# Fitting a minibinder to a Desulfovibrionaceae toxin

The site on this Desulfovibrionaceae toxin poses a mixed chemical problem. Aromatic and aliphatic side chains, which favor burial, lie among charged and polar ones, which need water or a suitable partner. A binder has to cover the first kind without stranding the second, across a largely helical surface.

The target sequence, which may be one domain of the toxin: MTPEQLANSYLAALWDGILPVNPIKFANAIGLQVIPEESLQGCNRSGEYREGVIAFNPGHHSNRTRFTVAHELGHHALQHGPSARETHSFGYSWKEQQANEFAASLIMPREAITQLLSEGVTNLNDMARSFGVSPRAMEIRLERLGYL

The starting minibinder, with 68 residues and three helices: MYPMAERLARFLAKMLPTREFKRDFFRRFREALARAEREGWTEEQLMEEAHRLLAEAMPAWGEDMAAS

Here is the predicted structure of the unmutated complex.
């Protein structure tokens, strides 16, 4: 099952259809706690996944928090477990690729992009605002999907 | 002189989301290949470097996705 297929299964089961997608609701629905963790702010980290918990940096913008929570949820949904701290292995790169793809697919669903385009929302900044992501994130997603 | 490392680099680049990320990865890999030729690296050493370059690209992609 690809990360996008898994994200789609979460959307099908749990999403209320309202943009922007709120990944905290998905994490809570499957029994994960999502908590602000001030120690992340002190070391300027975005988030952390650990057993039963997704922690996020309360000092970050909501767009960053949205992606960060989705990314950490991806590690859980893909059953990555405690990943190696070694950042030069194929295993690390694979898990991060999978979590990024899951997160992008969850917060910028392919079907929602198609729907916005059909409604005439084609300006990158307007589309990004609808999803609660940066224009850069939206651009990466659109190219990934073949629209750019 | 490094056919397996070059094959590995092409395979690894498929994990990156856009042409821009792929081009940057290949640029860095070419720089590493030039160093490997000058310094007489083994195929394994250049393959390890390809993995490091990919691993560095993952946080960069994540940061772009998370930017506000």
């Amino acid at each position: 099952m690809t990360p996008e297929q898994l994200a789609n299964s979460y959307l099908a089961a749990l999403w209320d259809g309202i943009l922007p997608v709120n990944p905290i609701k998905f994490a809570n629905a499957i029994g994960l706690q999502v908590i602000p963790e001030e120690s992340l702010q002190g070391c300027n980290r975005s988030g952390e996944y650990r057993e039963g918990v997704i922690a996020f940096n309360p000092g970050h913008h909501s767009n960053r928090t949205r992606f960060t929570v989705a990314h950490e949820l991806g590690h859980h949904a893909l059953q990555h477990g405690p990943s190696a701290r070694e950042t030069h292995s194929f295993g690390y790169s694979w898990k991060e690729q999978q979590a990024n793809e899951f997160a992008a697919s969850l917060i910028m669903p392919r079907e929602a992009i198609t729907q916005l385009l059909s409604e005439g929302v084609t300006n990158l900044n307007d589309m990004a605002r609808s999803f609660g992501v940066s224009p850069r994130a939206m651009e990466i997603r659109l190219e990934r999907l073949g629209y750019l | 002189m490094y056919p397996m490392a070059e094959r590995l680099a092409r395979f690894l680049a498929k994990m990156l989301p856009t042409r821009e990320f792929k081009r940057d990865f290949f640029r860095r890999f070419r720089e590493a290949l030039a160093r490997a030729e000058r310094e007489g690296w083994t195929e394994e050493q250049l393959m390890e470097e390809a993995h490091r370059l990919l691993a560095e690209a993952m946080p960069a992609w994540g940061e772009d996705m998370a930017a506000s």

All structures and binding changes described here are computed predictions, not measurements. Each round makes one substitution in the working design, meaning the best design so far.

## 1. What does H51→N do in helix 3?

Result: The substitution is expected to help, and N51 enters the working design. Binder H51 rests against target F90, whereas the smaller asparagine only grazes target H88, F90 and S93. Less bulk may let this helix settle more comfortably, though no new interaction accounts for the gain.

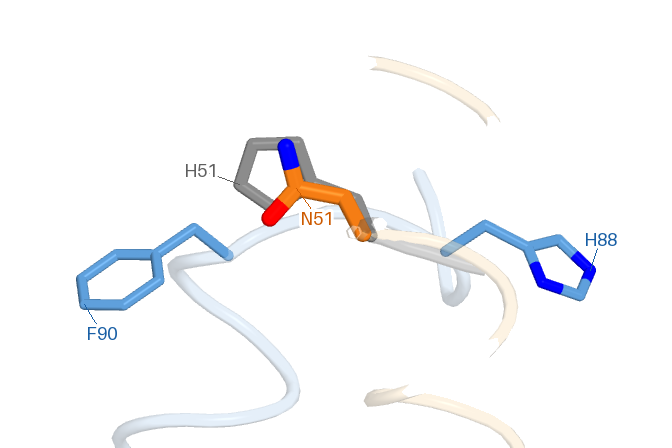
Binder H51→N beside target H88 and F90, with the old side chain in gray, the new one in orange and target residues in blue. Dashes in these pictures mark polar contacts in a single prediction; the discussion ignores those that don't recur across predictions.

## 2. How does P17→W fare in the loop after helix 1?

Result: It ranks far worse, so P17 stays. The proline lies against target I140, while the tryptophan variant cannot be placed reliably. Lost loop rigidity or excess bulk could be responsible, but there are no dependable new contacts to judge by.

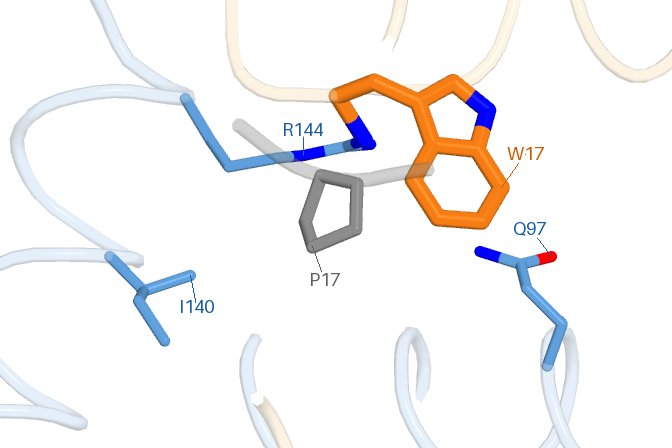
Binder P17→W with target Q97, I140 and R144.

## 3. What follows from M58→F in helix 3?

Result: The change is predicted to be strongly deleterious and is dropped. Binder M58 lies along target S93, E96 and Q97, and the variant yields no trustworthy binding arrangement. A flexible methionine may follow this polar surface in a way that a rigid ring cannot.

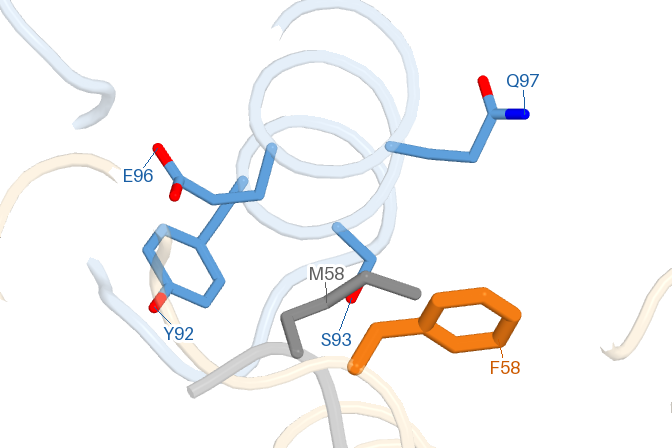
Binder M58→F, laid onto the earlier design's pose, with target Y92, S93, E96 and Q97.

## 4. What is the effect of L12→G in helix 1?

Result: In this working design it is expected to hurt greatly, and L12 is retained. The leucine touches the ring of target F90, while the glycine variant's position on the target is uncertain. Glycine removes a hydrophobic side chain and loosens helices, which this particular sequence may be unable to absorb.

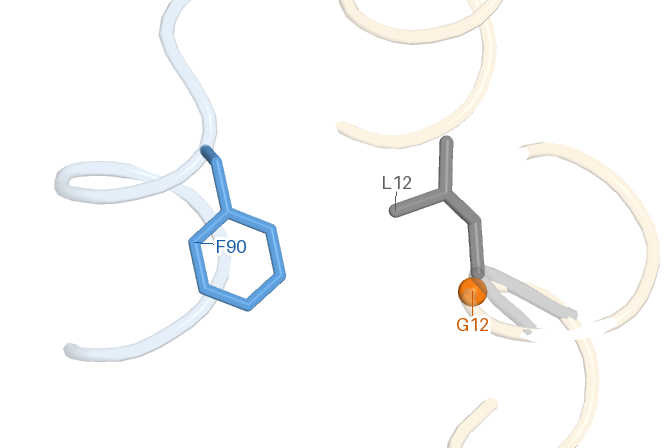
Binder L12→G, laid onto the earlier design's pose, with target F90.

## 5. What does P59→D do in helix 3?

Result: The modelled interface improves, and D59 joins N51 in the working design. Proline hardly reaches target Y92, but aspartate sits against it and forms a hydrogen bond, a natural pairing for a carboxylate and a tyrosine. Binder F21 also gains contact with target I140. The new bond plausibly contributes, as may relieving the helix of a proline.

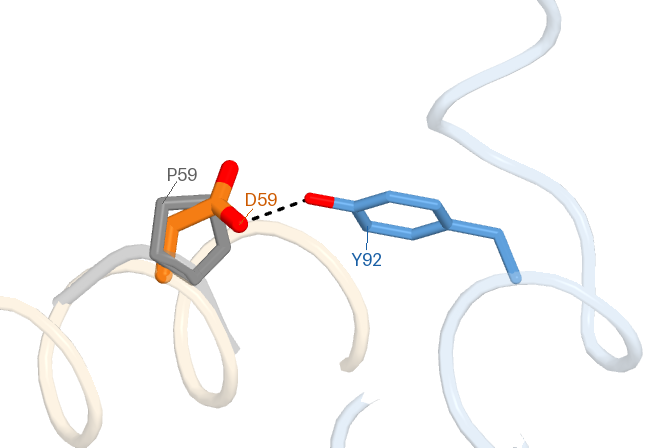
Binder P59→D with target Y92.

## 6. How does R52→F fare in helix 3?

Result: It is predicted to be neutral, so R52 remains. Both side chains lean on target H88, suggesting that this contact does not need a positive charge. Binder M15 loses touch with target S93, and binder M58 with target E96, at no evident net cost.

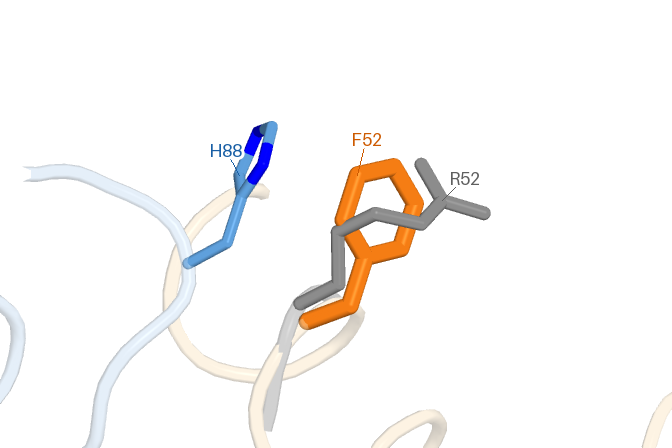
Binder R52→F with target H88.

## 7. What happens with P17→E in the loop?

Result: The modelled interface deteriorates sharply, and proline is kept. Glutamate gives up the contact with target I140 and forms a salt bridge with target R144, but also comes near the negative charge of target E101. Elsewhere, binder W61 gains target I140 and binder M58 loses target E96.

Repulsion may offset the salt bridge. Since uncharged tryptophan also fares badly here, the shared cause may be the loss of proline's shape and rigidity.

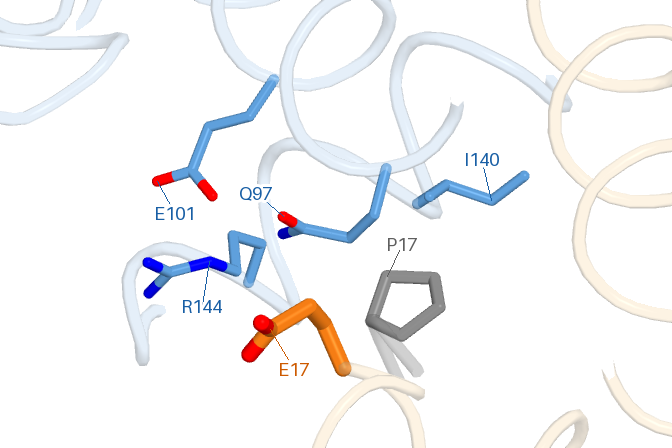
Binder P17→E with target Q97, E101, I140 and R144.

## 8. What does R19→K change in helix 2?

Result: The substitution is predicted to be harmless, but offers no advantage and is not adopted. Arginine makes both a backbone hydrogen bond and a salt bridge with target E143. Lysine keeps only the backbone bond, which suggests that the salt bridge adds little.

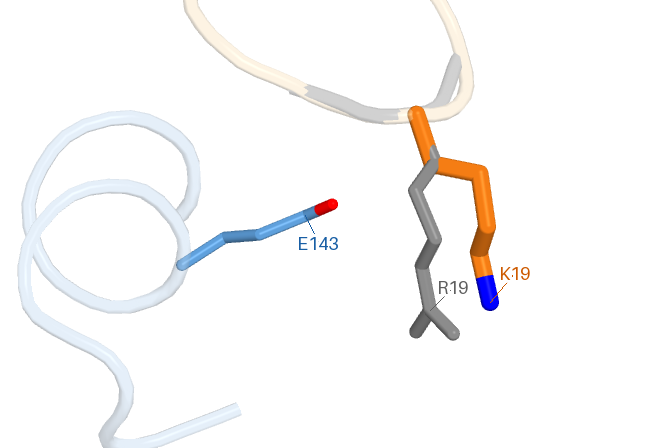
Binder R19→K with target E143.

## 9. How does A66→V fare near the end of helix 3?

Result: It ranks worse, leaving A66 in place. Valine meets target R64 and F67 just as alanine does, and binder A67 gains a backbone hydrogen bond to target S134. However, packing is lost between binder D59 and target Y92 and between binder M65 and target A104, along with a backbone hydrogen bond from binder S68 to target N63. The branched side chain may nudge the helix out of position.

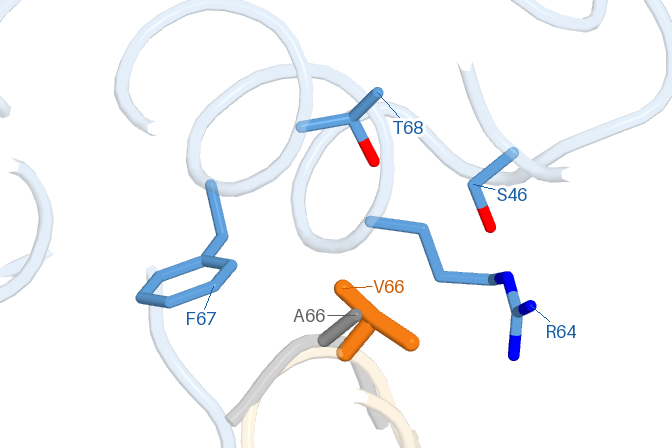
Binder A66→V with target S46, R64, F67 and T68.

## 10. What comes of A55→N in helix 3?

Result: This change is predicted to be harmful, so A55 stays. Asparagine preserves alanine's contact with target Y92 and its backbone hydrogen bond to target S93, and adds another hydrogen bond to that serine. The contacts do not explain the decline. Perhaps stripping water from a larger, polar group costs more than the bond repays.

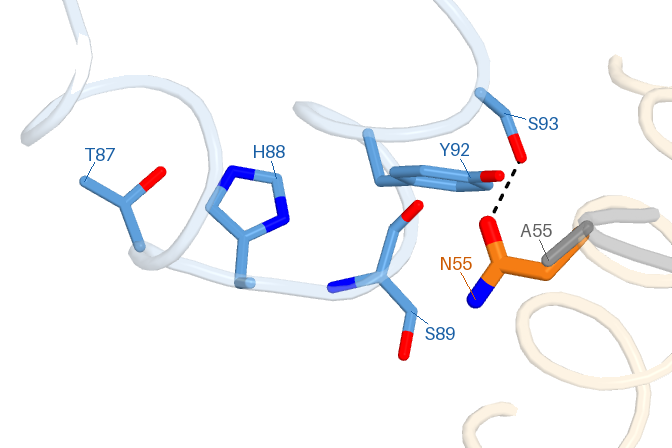
Binder A55→N with target T87, H88, S89, Y92 and S93.

## 11. What does F21→M do in helix 2?

Result: The variant ranks about the same, and the working design keeps F21. Either residue rests on target I140, so a flexible hydrophobic chain seems to serve as well as an aromatic ring.

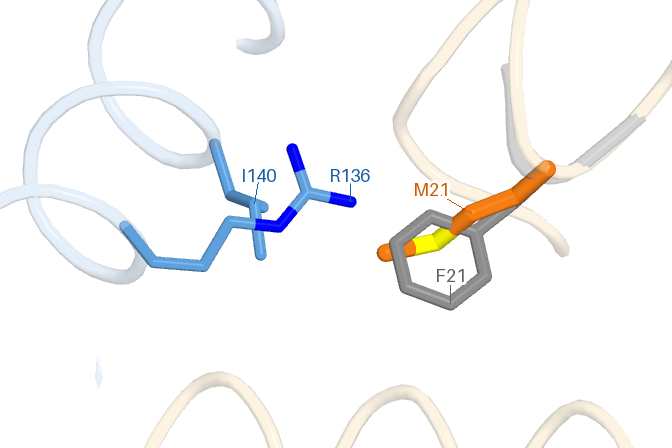
Binder F21→M with target R136 and I140.

## 12. What is the effect of E20→D in helix 2?

Result: It is expected to make little difference, and E20 remains. Glutamate forms a salt bridge with target R136, which the shorter aspartate scarcely reaches. That pairing appears dispensable, possibly because binder D64 also offers this arginine a negative partner.

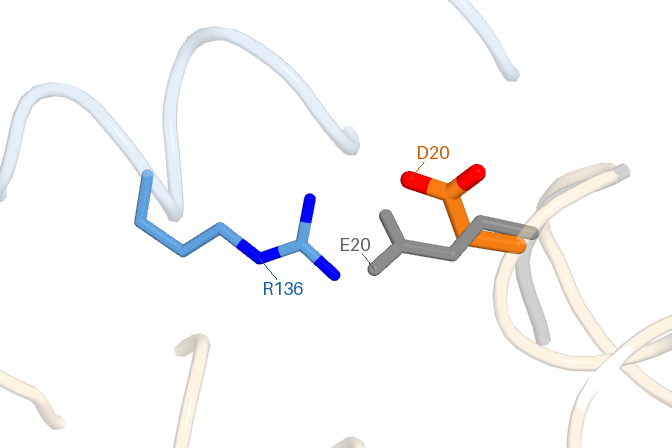
Binder E20→D with target R136.

## 13. How does M65→L fare in helix 3?

Result: The exchange is predicted to be neutral and is not carried forward. Methionine nestles among target F67, A104, A137 and I140, while leucine keeps the first three and trades I140 for target N100. A backbone hydrogen bond appears between binder M58 and target N100, as one between binder S68 and target N63 disappears. This hydrophobic patch seems to accept either side chain.

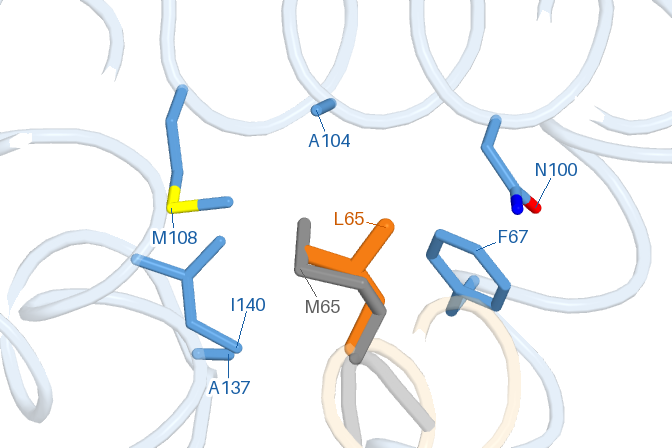
Binder M65→L with target F67, N100, A104, M108, A137 and I140.

## 14. What happens with M58→R in helix 3?

Result: It ranks far worse, and M58 is retained. Arginine still touches target S93 and E96, but leaves Q97 for Y92 and hydrogen bonds to target S93 and the backbone of T87. Meanwhile, binder T18 loses target I140, binder A55 loses target Y92, and binder R19 loses its salt bridge to target E143.

Accommodating a long, charged group may disturb the wider interface. Together with the phenylalanine result, this points to a need for methionine's slim, nonpolar shape.

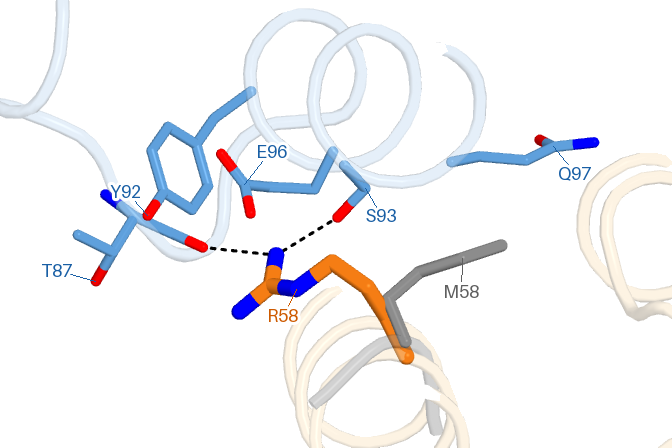
Binder M58→R with target T87, Y92, S93, E96 and Q97.

## 15. What does L12→G do in helix 1 of the current working design?

Result: This time it is predicted to be beneficial, and G12 joins N51 and D59. Glycine keeps almost none of leucine's contact with target F90, but binder L8 and L54 now close against that ring. Removing the side chain may give them room to do so.

The same substitution ranks far worse in round 4, and the only sequence difference is P59→D. Perhaps D59 steadies the complex enough to permit repacking, although the uncertain structure in the earlier round limits that inference.

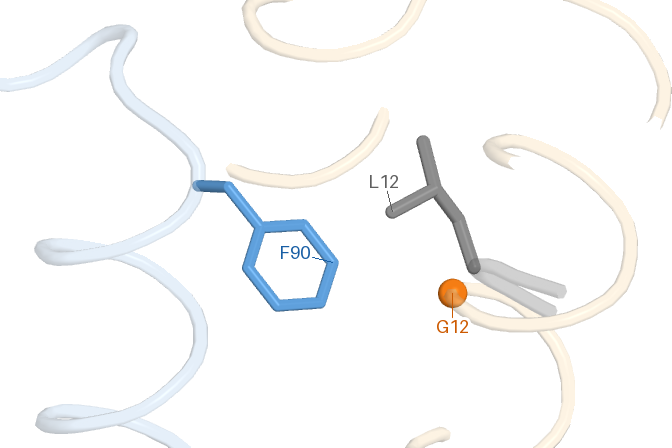
Binder L12→G with target F90.

## 16. What comes of F21→Y in helix 2?

Result: The ranking is essentially unchanged, so F21 stays. Tyrosine covers target I140 as phenylalanine does, and its hydroxyl finds no new partner on the target. As with methionine, supplying nonpolar surface seems to be enough.

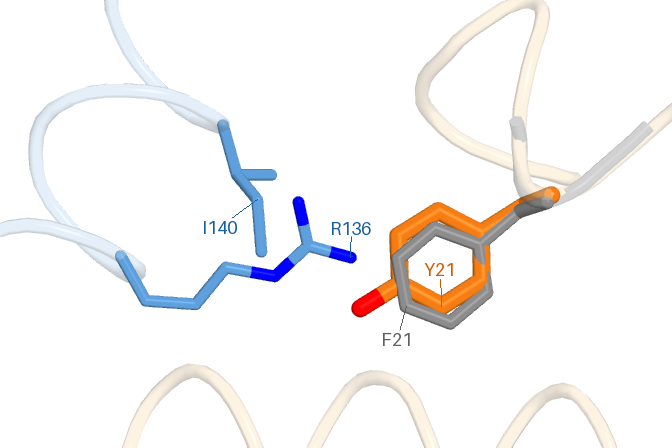
Binder F21→Y with target R136 and I140.

## 17. How does T18→L fare in the loop before helix 2?

Result: It is expected to hurt, and T18 is kept. Both residues contact target I140 and E143, but with leucine the neighboring binder R19 loses its backbone hydrogen bond to E143. The larger side chain may shift the loop. Set beside round 8, this suggests that the backbone bond matters more than the salt bridge.

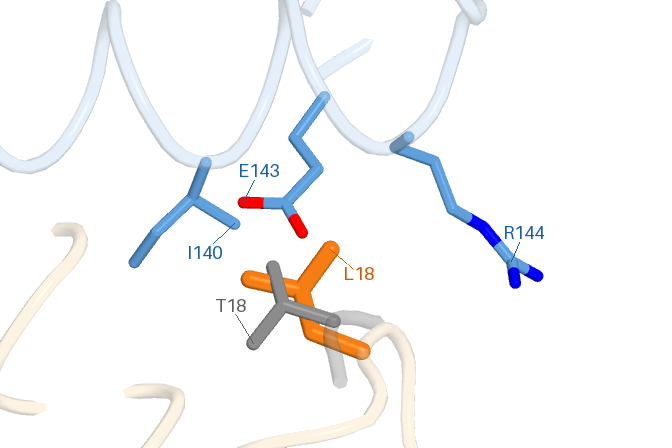
Binder T18→L with target I140, E143 and R144.

## Which design ranks best overall?

The design from round 15, carrying L12→G, H51→N and P59→D, ranks far better than the start, and its interface is predicted with confidence.

Its sequence: MYPMAERLARFGAKMLPTREFKRDFFRRFREALARAEREGWTEEQLMEEANRLLAEAMDAWGEDMAAS

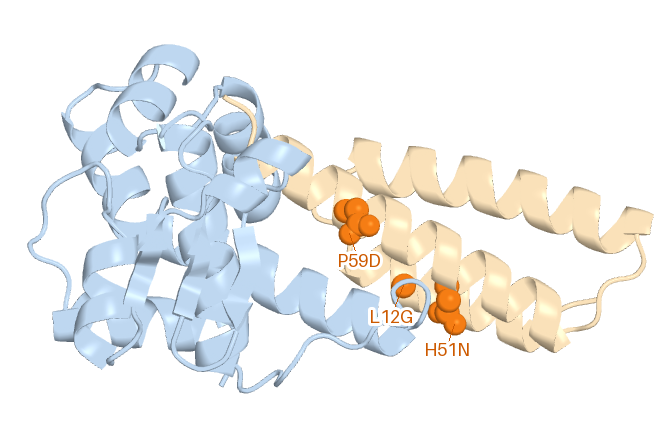
The whole final complex, with the target in pale blue, the binder in pale orange and the side chains that differ from the start as orange spheres.

## What does this target want from a binder?

The predictions favor nonpolar cover for target F90, supplied by binder L8, F11, M15 and L54, with the compact N51 alongside. Glycine at binder position 12 is favored only in the design that already has D59. Along target Y92 to Q97, the preferred binder residues are a small A55, a flexible, uncharged M58, and an aspartate at 59 that can hydrogen bond to the tyrosine.

Around target I140 and E143, the predictions favor keeping binder P17, T18 and the backbone hydrogen bond from position 19. Binder position 21 accepts phenylalanine, methionine or tyrosine. Near target F67, methionine or leucine suits binder position 65, and alanine is preferred to valine at 66. The salt bridges from binder positions 19 and 20, and the charge at 52, each appear optional.

The predictions argue against extra bulk at binder positions 18, 55 and 66, a ring or positive charge at 58, and tryptophan or glutamate in place of P17. A new hydrogen bond or salt bridge is not enough by itself: several variants gain one and still rank worse, so polar groups are best added where the surrounding fit has room for them.